Target: CARD domain-containing protein from Plectus sambesii.

Target sequence: MDDLKRRAIARYIDSFAKSMEAVQVMDHLQFDLLKPEDVAEVNAEATRHKRARKLIEILYGKREDSEPFEKFEAALQKTEGHKAFAREIRQALNELHDSPPADPPLTQH

Starting nanobody, numbered sequentially along the chain: QVQLVESGGGLVQAGGSLRLSCAASGSVSSIYEMGWYRQAPGKQRELVAAIILDFYTSYADSVKGRFTLSRDNAKNTVYLQMNSLKPEDTAVYYCNVGSRRSYWGQGTQVTVSS

The two are predicted to dock like this:
């Protein structure tokens, strides 16, 4: 995954950990992006929080040419109650692309 | 609020090494990214290295294999080990912490002479 796309997702990690149903989202990724072992790793986590973080960790490791960000965005759009997440990560990516990080504070002369 | 303390910059000859450190304090519970940016005179600030979500480390292509970013397990402190330094690495290096807001250190000068 491209580094700006990783950073866009990371901005919302607390929201994903709190509210994303990783197992439901994976239902839209299993036959294209995720291998059976990826699905097993997510399912092995004991809590929603840990499952969400594991899915994001796996997505971070996918090659950019497999379009993991775009497929994750589409999976969120297809998952009931998750459409807001898809808009949020797209907006974050657009903001990162158009607006470099804020300048550091000026040092004294 | 997050406060950052940077150290470890200086002057070194090409091929030499430096180690930068950055300690974060204050409201550190929501930090999702820690790392280093650099800015040379007349250039845009660029990412050097960052640890994202405690499991992914990103490096700029120009520093891969020469620089190593690490984190102290007991502290909110990151270290940048800079080996095989080149004159092109000359810049002010800024610690950066990502949480709800972006926080920046004051910068430390690294100068690599040929």
């Amino acid at each position: 995954m491209d580094d700006l796309k990783r950073r866009a997702i990371a901005r919302y990690i607390d929201s994903f950990a709190k509210s994303m149903e990783a197992v439901q989202v994976m239902d839209h990724l299993q036959f294209d992006l995720l291998k059976p072992e990826d699905v097993a790793e997510v399912n092995a986590e004991a809590t929603r929080h840990k499952r969400a973080r594991k899915l994001i960790e796996i997505l971070y490791g996918k090659r950019e040419d497999s379009e993991p960000f775009e497929k994750f965005e589409a999976a969120l759009q297809k998952t009931e109650g998750h459409k807001a997440f898809a808009r949020e990560i797209r907006q974050a990516l657009n903001e990162l692309h158009d607006s470099p990080p804020a300048d550091p504070p000026l040092t004294q002369h | 609020q997050v406060q950052l303390v940077e150290s470890g910059g200086g002057l070194v000859q090409a091929g030499g090494s430096l180690r930068l450190s950055c300690a974060a304090s204050g409201s550190v519970s929501s930090i999702y990214e820690m790392g280093w940016y650099r800015q040379a005179p007349g250039k845009q600030r660029e990412l050097v290295a960052a640890i994202i979500l405690d499991f992914y480390t990103s490096y700029a292509d120009s520093v891969k294999g020469r620089f190593t970013l690490s984190r102290d397990n007991a502290k909110n402190t990151v270290y940048l080990q800079m080996n095989s330094l080149k004159p092109e690495d000359t810049a002010v290096y800024y610690c950066n912490v990502g949480s709800r807001r972006s926080y920046w250190g004051q910068g430390t000068q690294v100068t690599v002479s040929s």

Every structure and binding effect described here is inferred by computation, and none is measured.

## Mutant 1

Q: Do F55H and S58H, both in CDR2, give better predicted affinity than the starting design, our first reference?

A: No, poorer predicted affinity. In the reference, binder Phe55 rests against target Glu57 and Tyr60, while binder Ser58 hydrogen-bonds to target Asp3. The mutant cannot be placed reliably on the target, so its contacts are unknown, and neither histidine can be blamed alone.

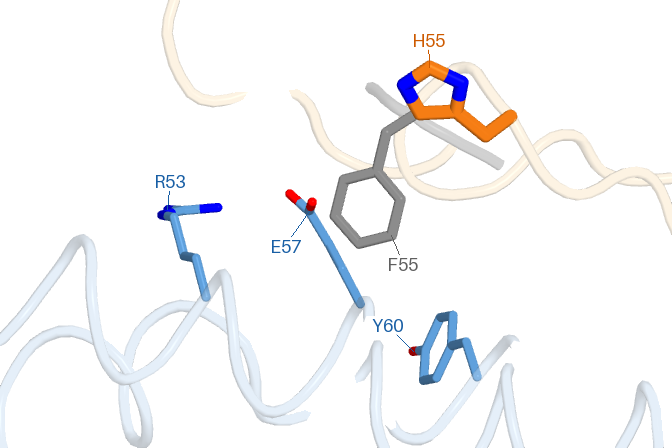
F55H beside target Arg53, Glu57 and Tyr60, with the old side chain gray, the new one orange and target residues blue. The close-ups each come from a single predicted structure, whose polar contacts are dashed; the text goes by what most predictions agree on, which may be fewer bonds.

## Mutant 2

Q: Do Y32D in CDR1 and Y56F in CDR2 hurt predicted binding?

A: Yes, they are predicted to hurt it. Binder Tyr32 lies against target Ala10 and Arg11. Binder Tyr56 hydrogen-bonds to target Asp3 and Arg6 and packs against Arg6 and Tyr60. The edits remove the first tyrosine's ring and the second's hydroxyl. Either loss could matter, but the mutant yields no dependable structure to inspect.

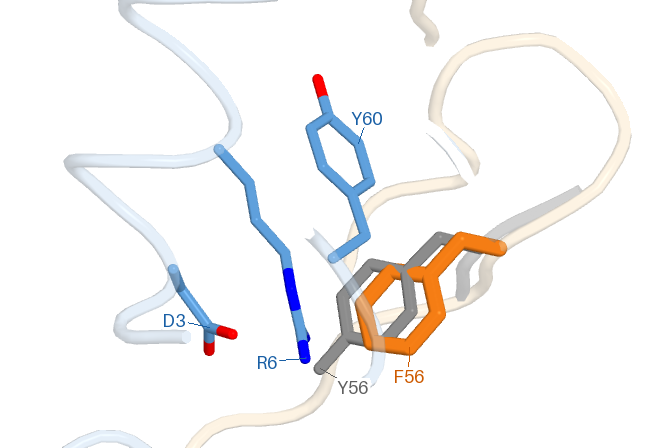
Y56F with target Asp3, Arg6 and Tyr60.

## Mutant 3

Q: In which direction do V28T in CDR1 and Y56W in CDR2 push computed binding?

A: Upward, and both edits enter the reference. Binder position 28 makes no lasting contact before or after. At binder position 56, tryptophan gives up the hydrogen bonds to target Asp3 and Arg6, but still lies against Arg6 and Tyr60 and now reaches Gly61. A broader ring plausibly suits the exposed helix surface at a glycine, though this pair does not separate the edits.

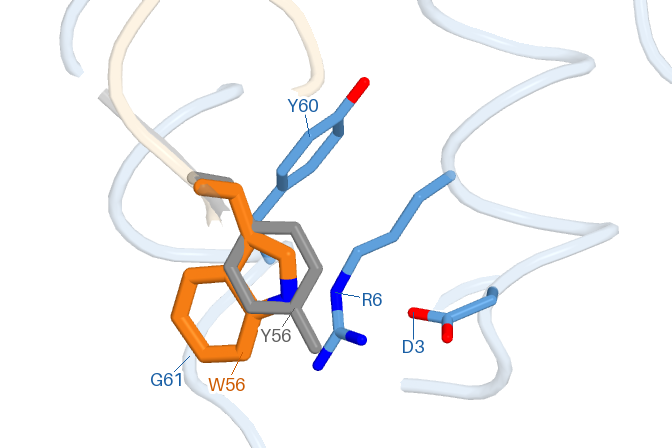
Y56W with target Asp3, Arg6, Tyr60 and Gly61.

## Mutant 4

Q: Should I prioritize G98K, in CDR3, when choosing which binders to make?

A: Yes, prioritize it; predicted binding rises, and the edit joins the reference. Binder Gly98 has no stable target contact. The lysine puts a positive charge near the similarly charged target Arg7, and binder Tyr37 loses its hydrogen bond to that arginine. Both changes look unfavorable, so the contacts do not explain the gain.

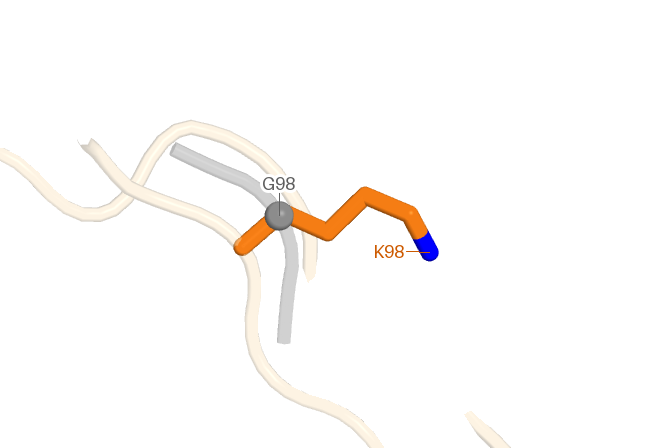
G98K, with no target residue close enough to draw.

## Mutant 5

Q: Do the CDR2 edits L53A and W56Y make this a better binder in the predictions?

A: No, it is about the same, so the reference stays. At binder position 53, alanine still touches target Ala10 and Tyr60 but loses Ile13 and a backbone hydrogen bond to target Arg53. Binder Tyr56 trades contact with target Gly61 for a hydrogen bond to Arg6. Binder Ile52 shifts from target Tyr60 to Arg6, and binder Phe55 gains target Ile56. These gains and losses may cancel.

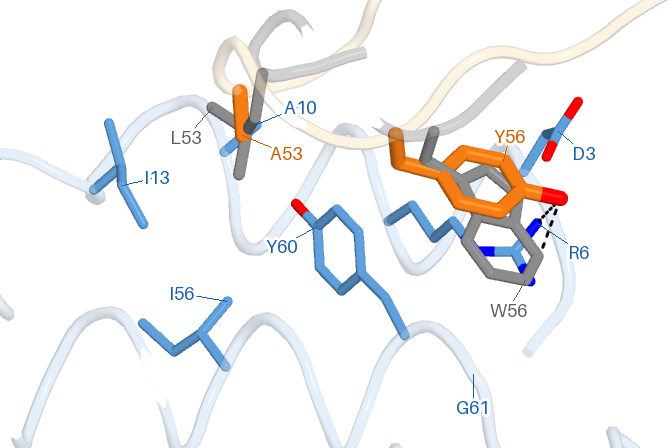
L53A and W56Y with target Asp3, Arg6, Ala10, Ile13, Ile56, Tyr60 and Gly61.

## Mutant 6

Q: Which direction does predicted affinity move with S30K, in CDR1?

A: Nowhere; it stays roughly put, and the edit is not kept. Neither serine nor lysine at binder position 30 holds a contact with the target, which probably explains why the added length and charge matter so little.

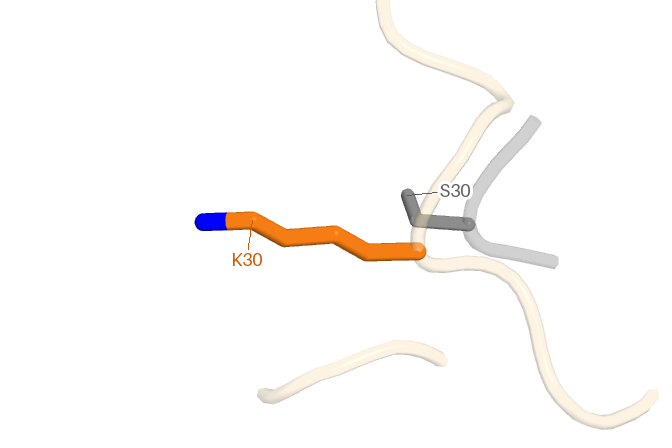
S30K, with no target residue near enough to show.

## Mutant 7

Q: Does A50L, in CDR2, give better predicted affinity than the reference has?

A: Yes, far better predicted affinity, and this mutant becomes the reference. Binder Ala50 only grazes target Arg7, whereas leucine packs against it. Arginine has a hydrocarbon stem beneath its charged tip, and leucine plausibly fills a gap beside it. Elsewhere, binder Trp56 gains a hydrogen bond to target Asp3, while binder Asp54 loses a salt bridge to target Arg53.

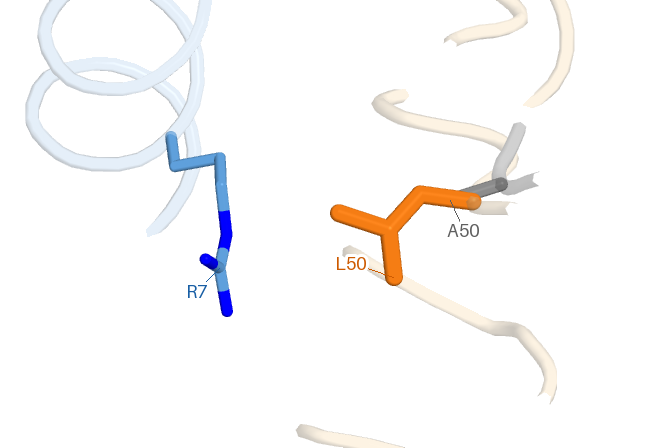
A50L with target Arg7.

## Mutant 8

Q: Does E33Y, in CDR1, hurt modelled binding?

A: Yes, modelled binding suffers greatly. Binder Glu33 both packs against target Arg7 and forms a salt bridge with it, while tyrosine keeps only the packing. Binder Asp54 regains its bridge to target Arg53, and binder Lys98 is no longer near target Arg7, yet neither change compensates. The charge pair at binder position 33 appears especially valuable.

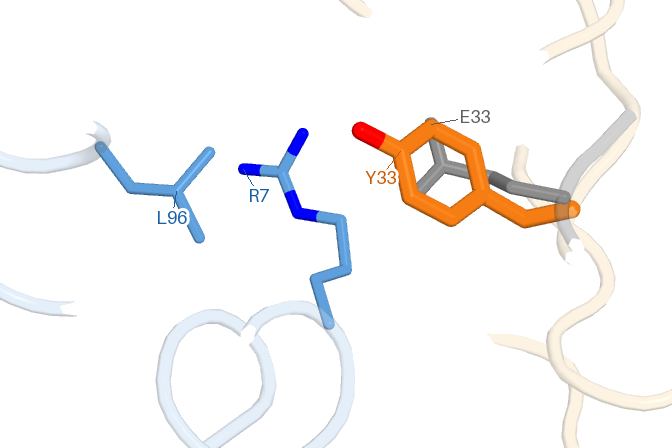
E33Y with target Arg7 and Leu96.

## Mutant 9

Q: In which direction does F55Y push predicted binding?

A: Nowhere; it stays about level, and the reference keeps Phe55. Both rings lie against target Glu57 and Tyr60. The added hydroxyl finds no new partner on the target, suggesting that the shared six-membered ring does the work.

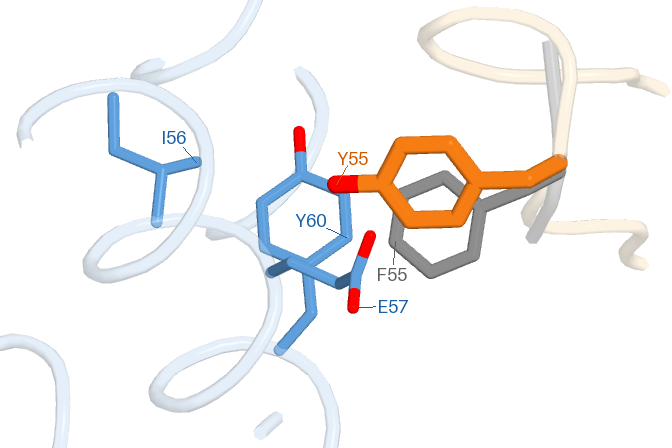
F55Y with target Ile56, Glu57 and Tyr60.

## Mutant 10

Q: Should I prioritize W56Y, which restores the starting residue?

A: No, deprioritize it; predicted binding falls. Tyrosine keeps the hydrogen bond to target Asp3 and adds one to Arg6, but no longer covers Gly61. Binder Tyr94 also loses touch with target Pro104. This mutant isolates binder position 56, and suggests that tryptophan's wider surface is worth more here than an extra hydrogen bond.

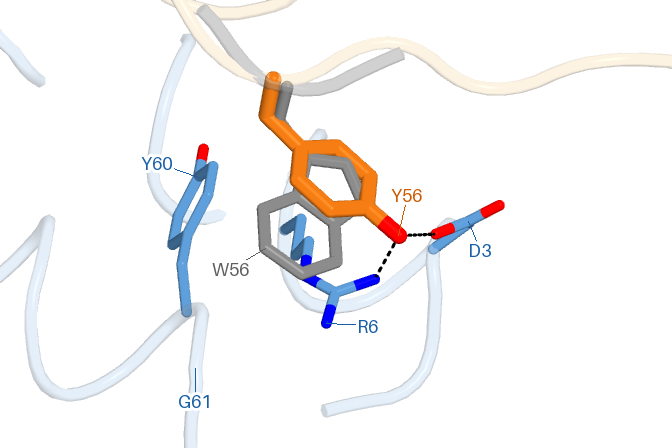
W56Y with target Asp3, Arg6, Tyr60 and Gly61.

## Mutant 11

Q: Is Y32D alone expected to make this a better binder?

A: No, a far worse one is predicted. Binder Tyr32 spans target Ala10 and Arg11, but the short aspartate reaches only Ala10 and forms no salt bridge with Arg11. Lost ring packing is a likely cause. A salt bridge from binder Asp54 to target Arg53 and a backbone hydrogen bond between binder Trp104 and target Gln108 appear, but do not make up for it.

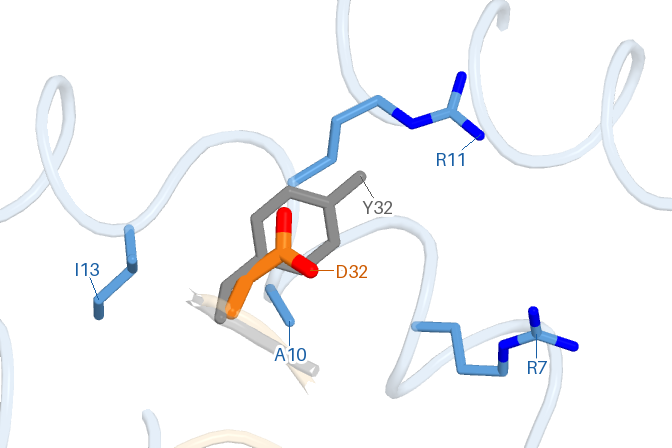
Y32D with target Arg7, Ala10, Arg11 and Ile13.

## Mutant 12

Q: Which direction does computed affinity move with K98W?

A: Downward. Tryptophan removes the positive charge near target Arg7 and settles against Arg11. However, binder Tyr32 leaves target Ala10 and Arg11 for Ile13 and Asp14, hydrogen-bonding to the latter. The bulky new ring may displace that tyrosine from a more favorable position.

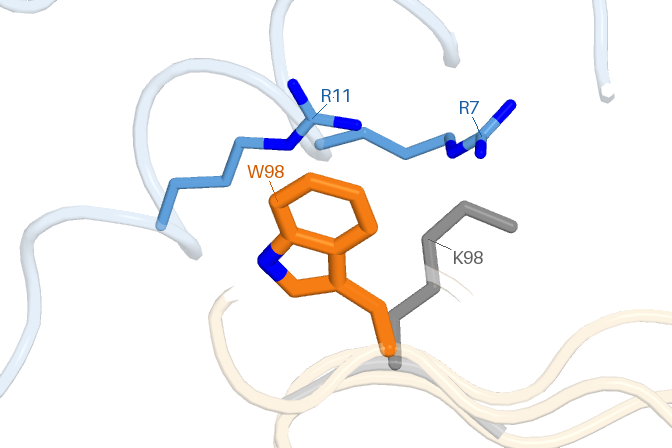
K98W with target Arg7 and Arg11.

## Mutant 13

Q: Does F55L give better predicted affinity than the reference has?

A: No, poorer predicted affinity. Leucine still touches target Glu57 and Tyr60, but a branched side chain probably fits them less well than a flat ring. Binder Ile52 gains contact with target Arg6, while binder Trp56 loses target Gly61 and binder Arg45 loses its hydrogen bond to the backbone of target Ala102.

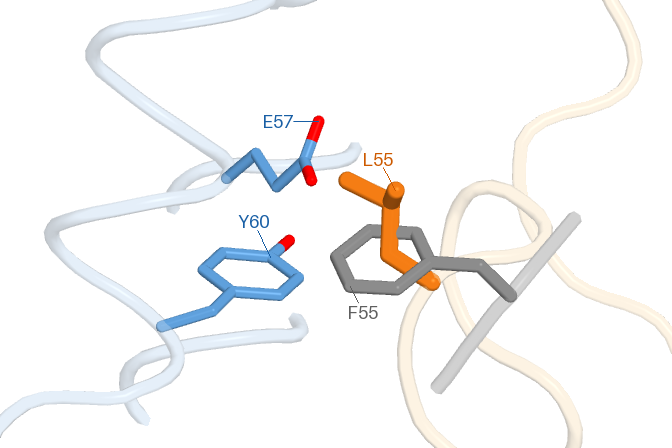
F55L with target Glu57 and Tyr60.

## Mutant 14

Q: Do Y32P and F55K together hurt predicted binding?

A: Yes, the predicted loss is large. Binder Pro32 touches target Ala10 and Ile13 instead of Ala10 and Arg11, and binder Lys55 has no consistent contact where phenylalanine meets target Glu57 and Tyr60. Binder Ile52, Trp56 and Tyr94 also lose interactions with target Tyr60, Asp3 and Pro104, respectively. Each edit removes an aromatic ring, and their shares of the loss cannot be separated.

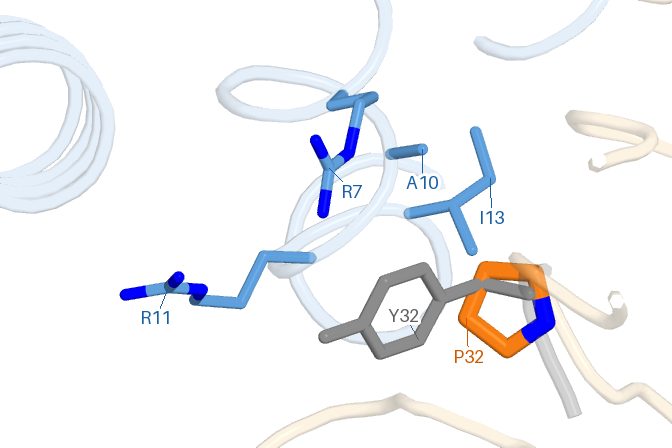
Y32P with target Arg7, Ala10, Arg11 and Ile13.

## Mutant 15

Q: In which direction does S58N push modelled binding?

A: Sharply downward. Asparagine keeps serine's hydrogen bond to target Asp3, but other contacts shift. Binder Leu50 comes off target Arg7 and binder Arg45 lets go of target Ala102, while binder Tyr32 and Lys98 pick up target Arg7 and Pro101, respectively. Making the same bond with a longer side chain may nudge the binder out of its fit.

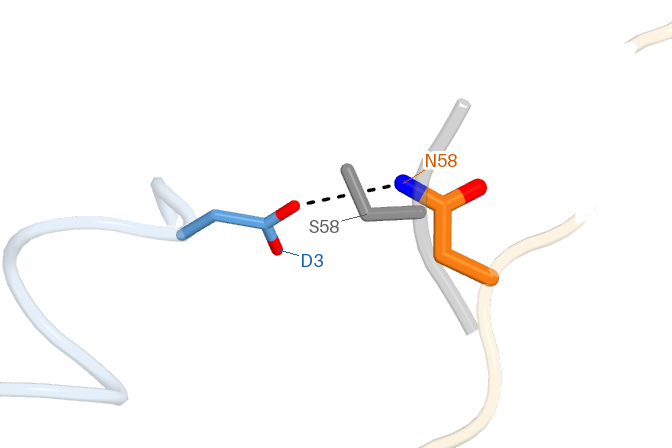
S58N with target Asp3.

## Mutant 16

Q: Should I prioritize L50D when choosing which binders to make?

A: No, deprioritize it; predicted binding falls steeply. Aspartate replaces leucine's packing against target Arg7 with a salt bridge, and binder Lys98 no longer sits near that arginine. However, binder Trp56 and Ser58 both lose their hydrogen bonds to target Asp3. The bridge probably cannot repay these losses and the cost of taking a charged group out of water.

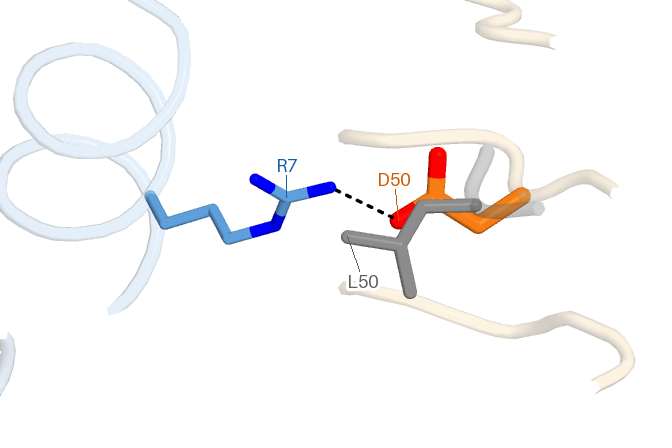
L50D with target Arg7.

## Mutant 17

Q: Does F55W make this a better binder in the predictions?

A: No, a worse one is expected. Like phenylalanine, tryptophan lies against target Glu57 and Tyr60, but neighboring binder Trp56 loses contact with target Gly61. Adjacent tryptophans may crowd each other. Taken with the tyrosine and leucine mutants, this points to a single six-membered ring as the preferred shape.

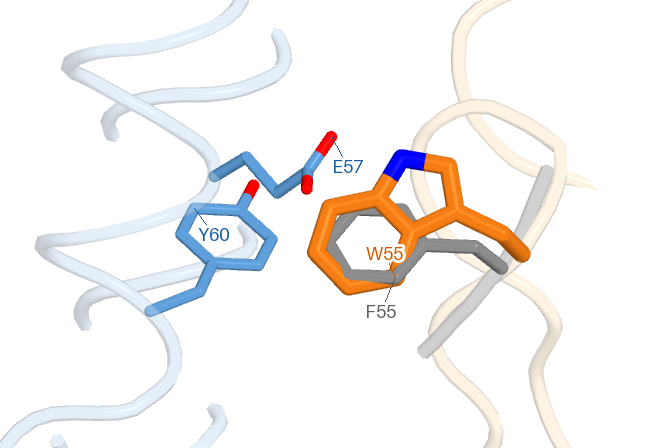
F55W with target Glu57 and Tyr60.

## Mutant 18

Q: Which direction does predicted affinity move with E33P?

A: Far downward. Proline cannot form binder Glu33's salt bridge with target Arg7, and it also constrains the backbone. No reliable bound arrangement emerges, so the cause is uncertain, but the result agrees with E33Y in suggesting that the negative charge matters.

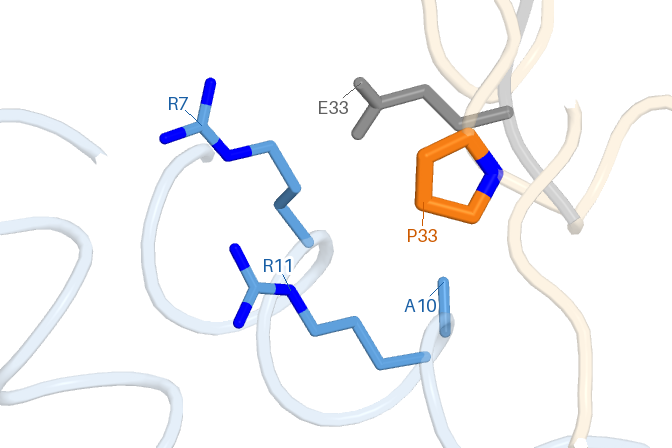
E33P with target Arg7, Ala10 and Arg11.

## What the predictions favor

The best design is mutant 7, which carries V28T, A50L, Y56W and G98K. It is predicted to bind far better than the start, and its interface is modelled with confidence.

Final sequence: QVQLVESGGGLVQAGGSLRLSCAASGSTSSIYEMGWYRQAPGKQRELVALIILDFWTSYADSVKGRFTLSRDNAKNTVYLQMNSLKPEDTAVYYCNVKSRRSYWGQGTQVTVSS

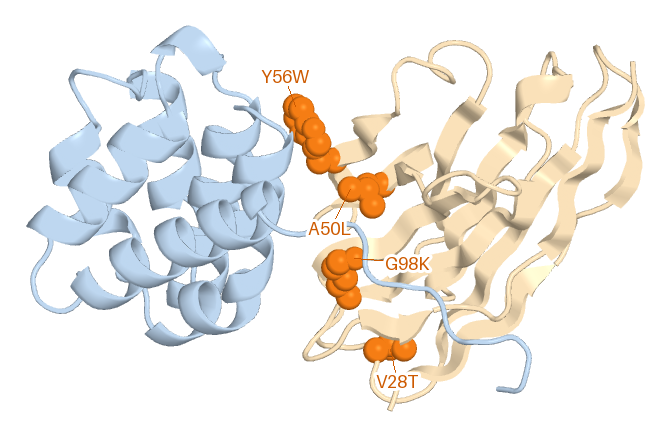
The whole final complex, with the target pale blue, the binder pale orange and side chains that differ from the start as orange spheres.

The predictions favor a binder that meets target Arg7 with both charge and nonpolar packing. Binder Glu33 supplies the salt bridge, Leu50 and Ile52 lie against the side chain, and Tyr37 adds a hydrogen bond in the final model. At binder position 50, leucine does far better than either alanine or aspartate.

On the surrounding helices, the predictions favor aromatic rings of matching size: binder Tyr32 over target Ala10 and Arg11, binder Phe55 or Tyr55 against target Glu57 and Tyr60, and binder Trp56 across target Arg6, Tyr60 and Gly61. They also favor a small serine at binder position 58 for the hydrogen bond to target Asp3.

Binder Lys98 is preferred to glycine or tryptophan, though its own contacts do not show why. Binder framework residues Arg45, Tyr94 and Trp104 meet the target loop from Pro101 to Pro105, but no edit tests their importance.

The changes to avoid in the binder, by these predictions, are removing the charge at 33, losing the ring at 32 or 55, enlarging 55 to tryptophan, lengthening 58, and placing aspartate at 32 or 50 simply because a target arginine is nearby.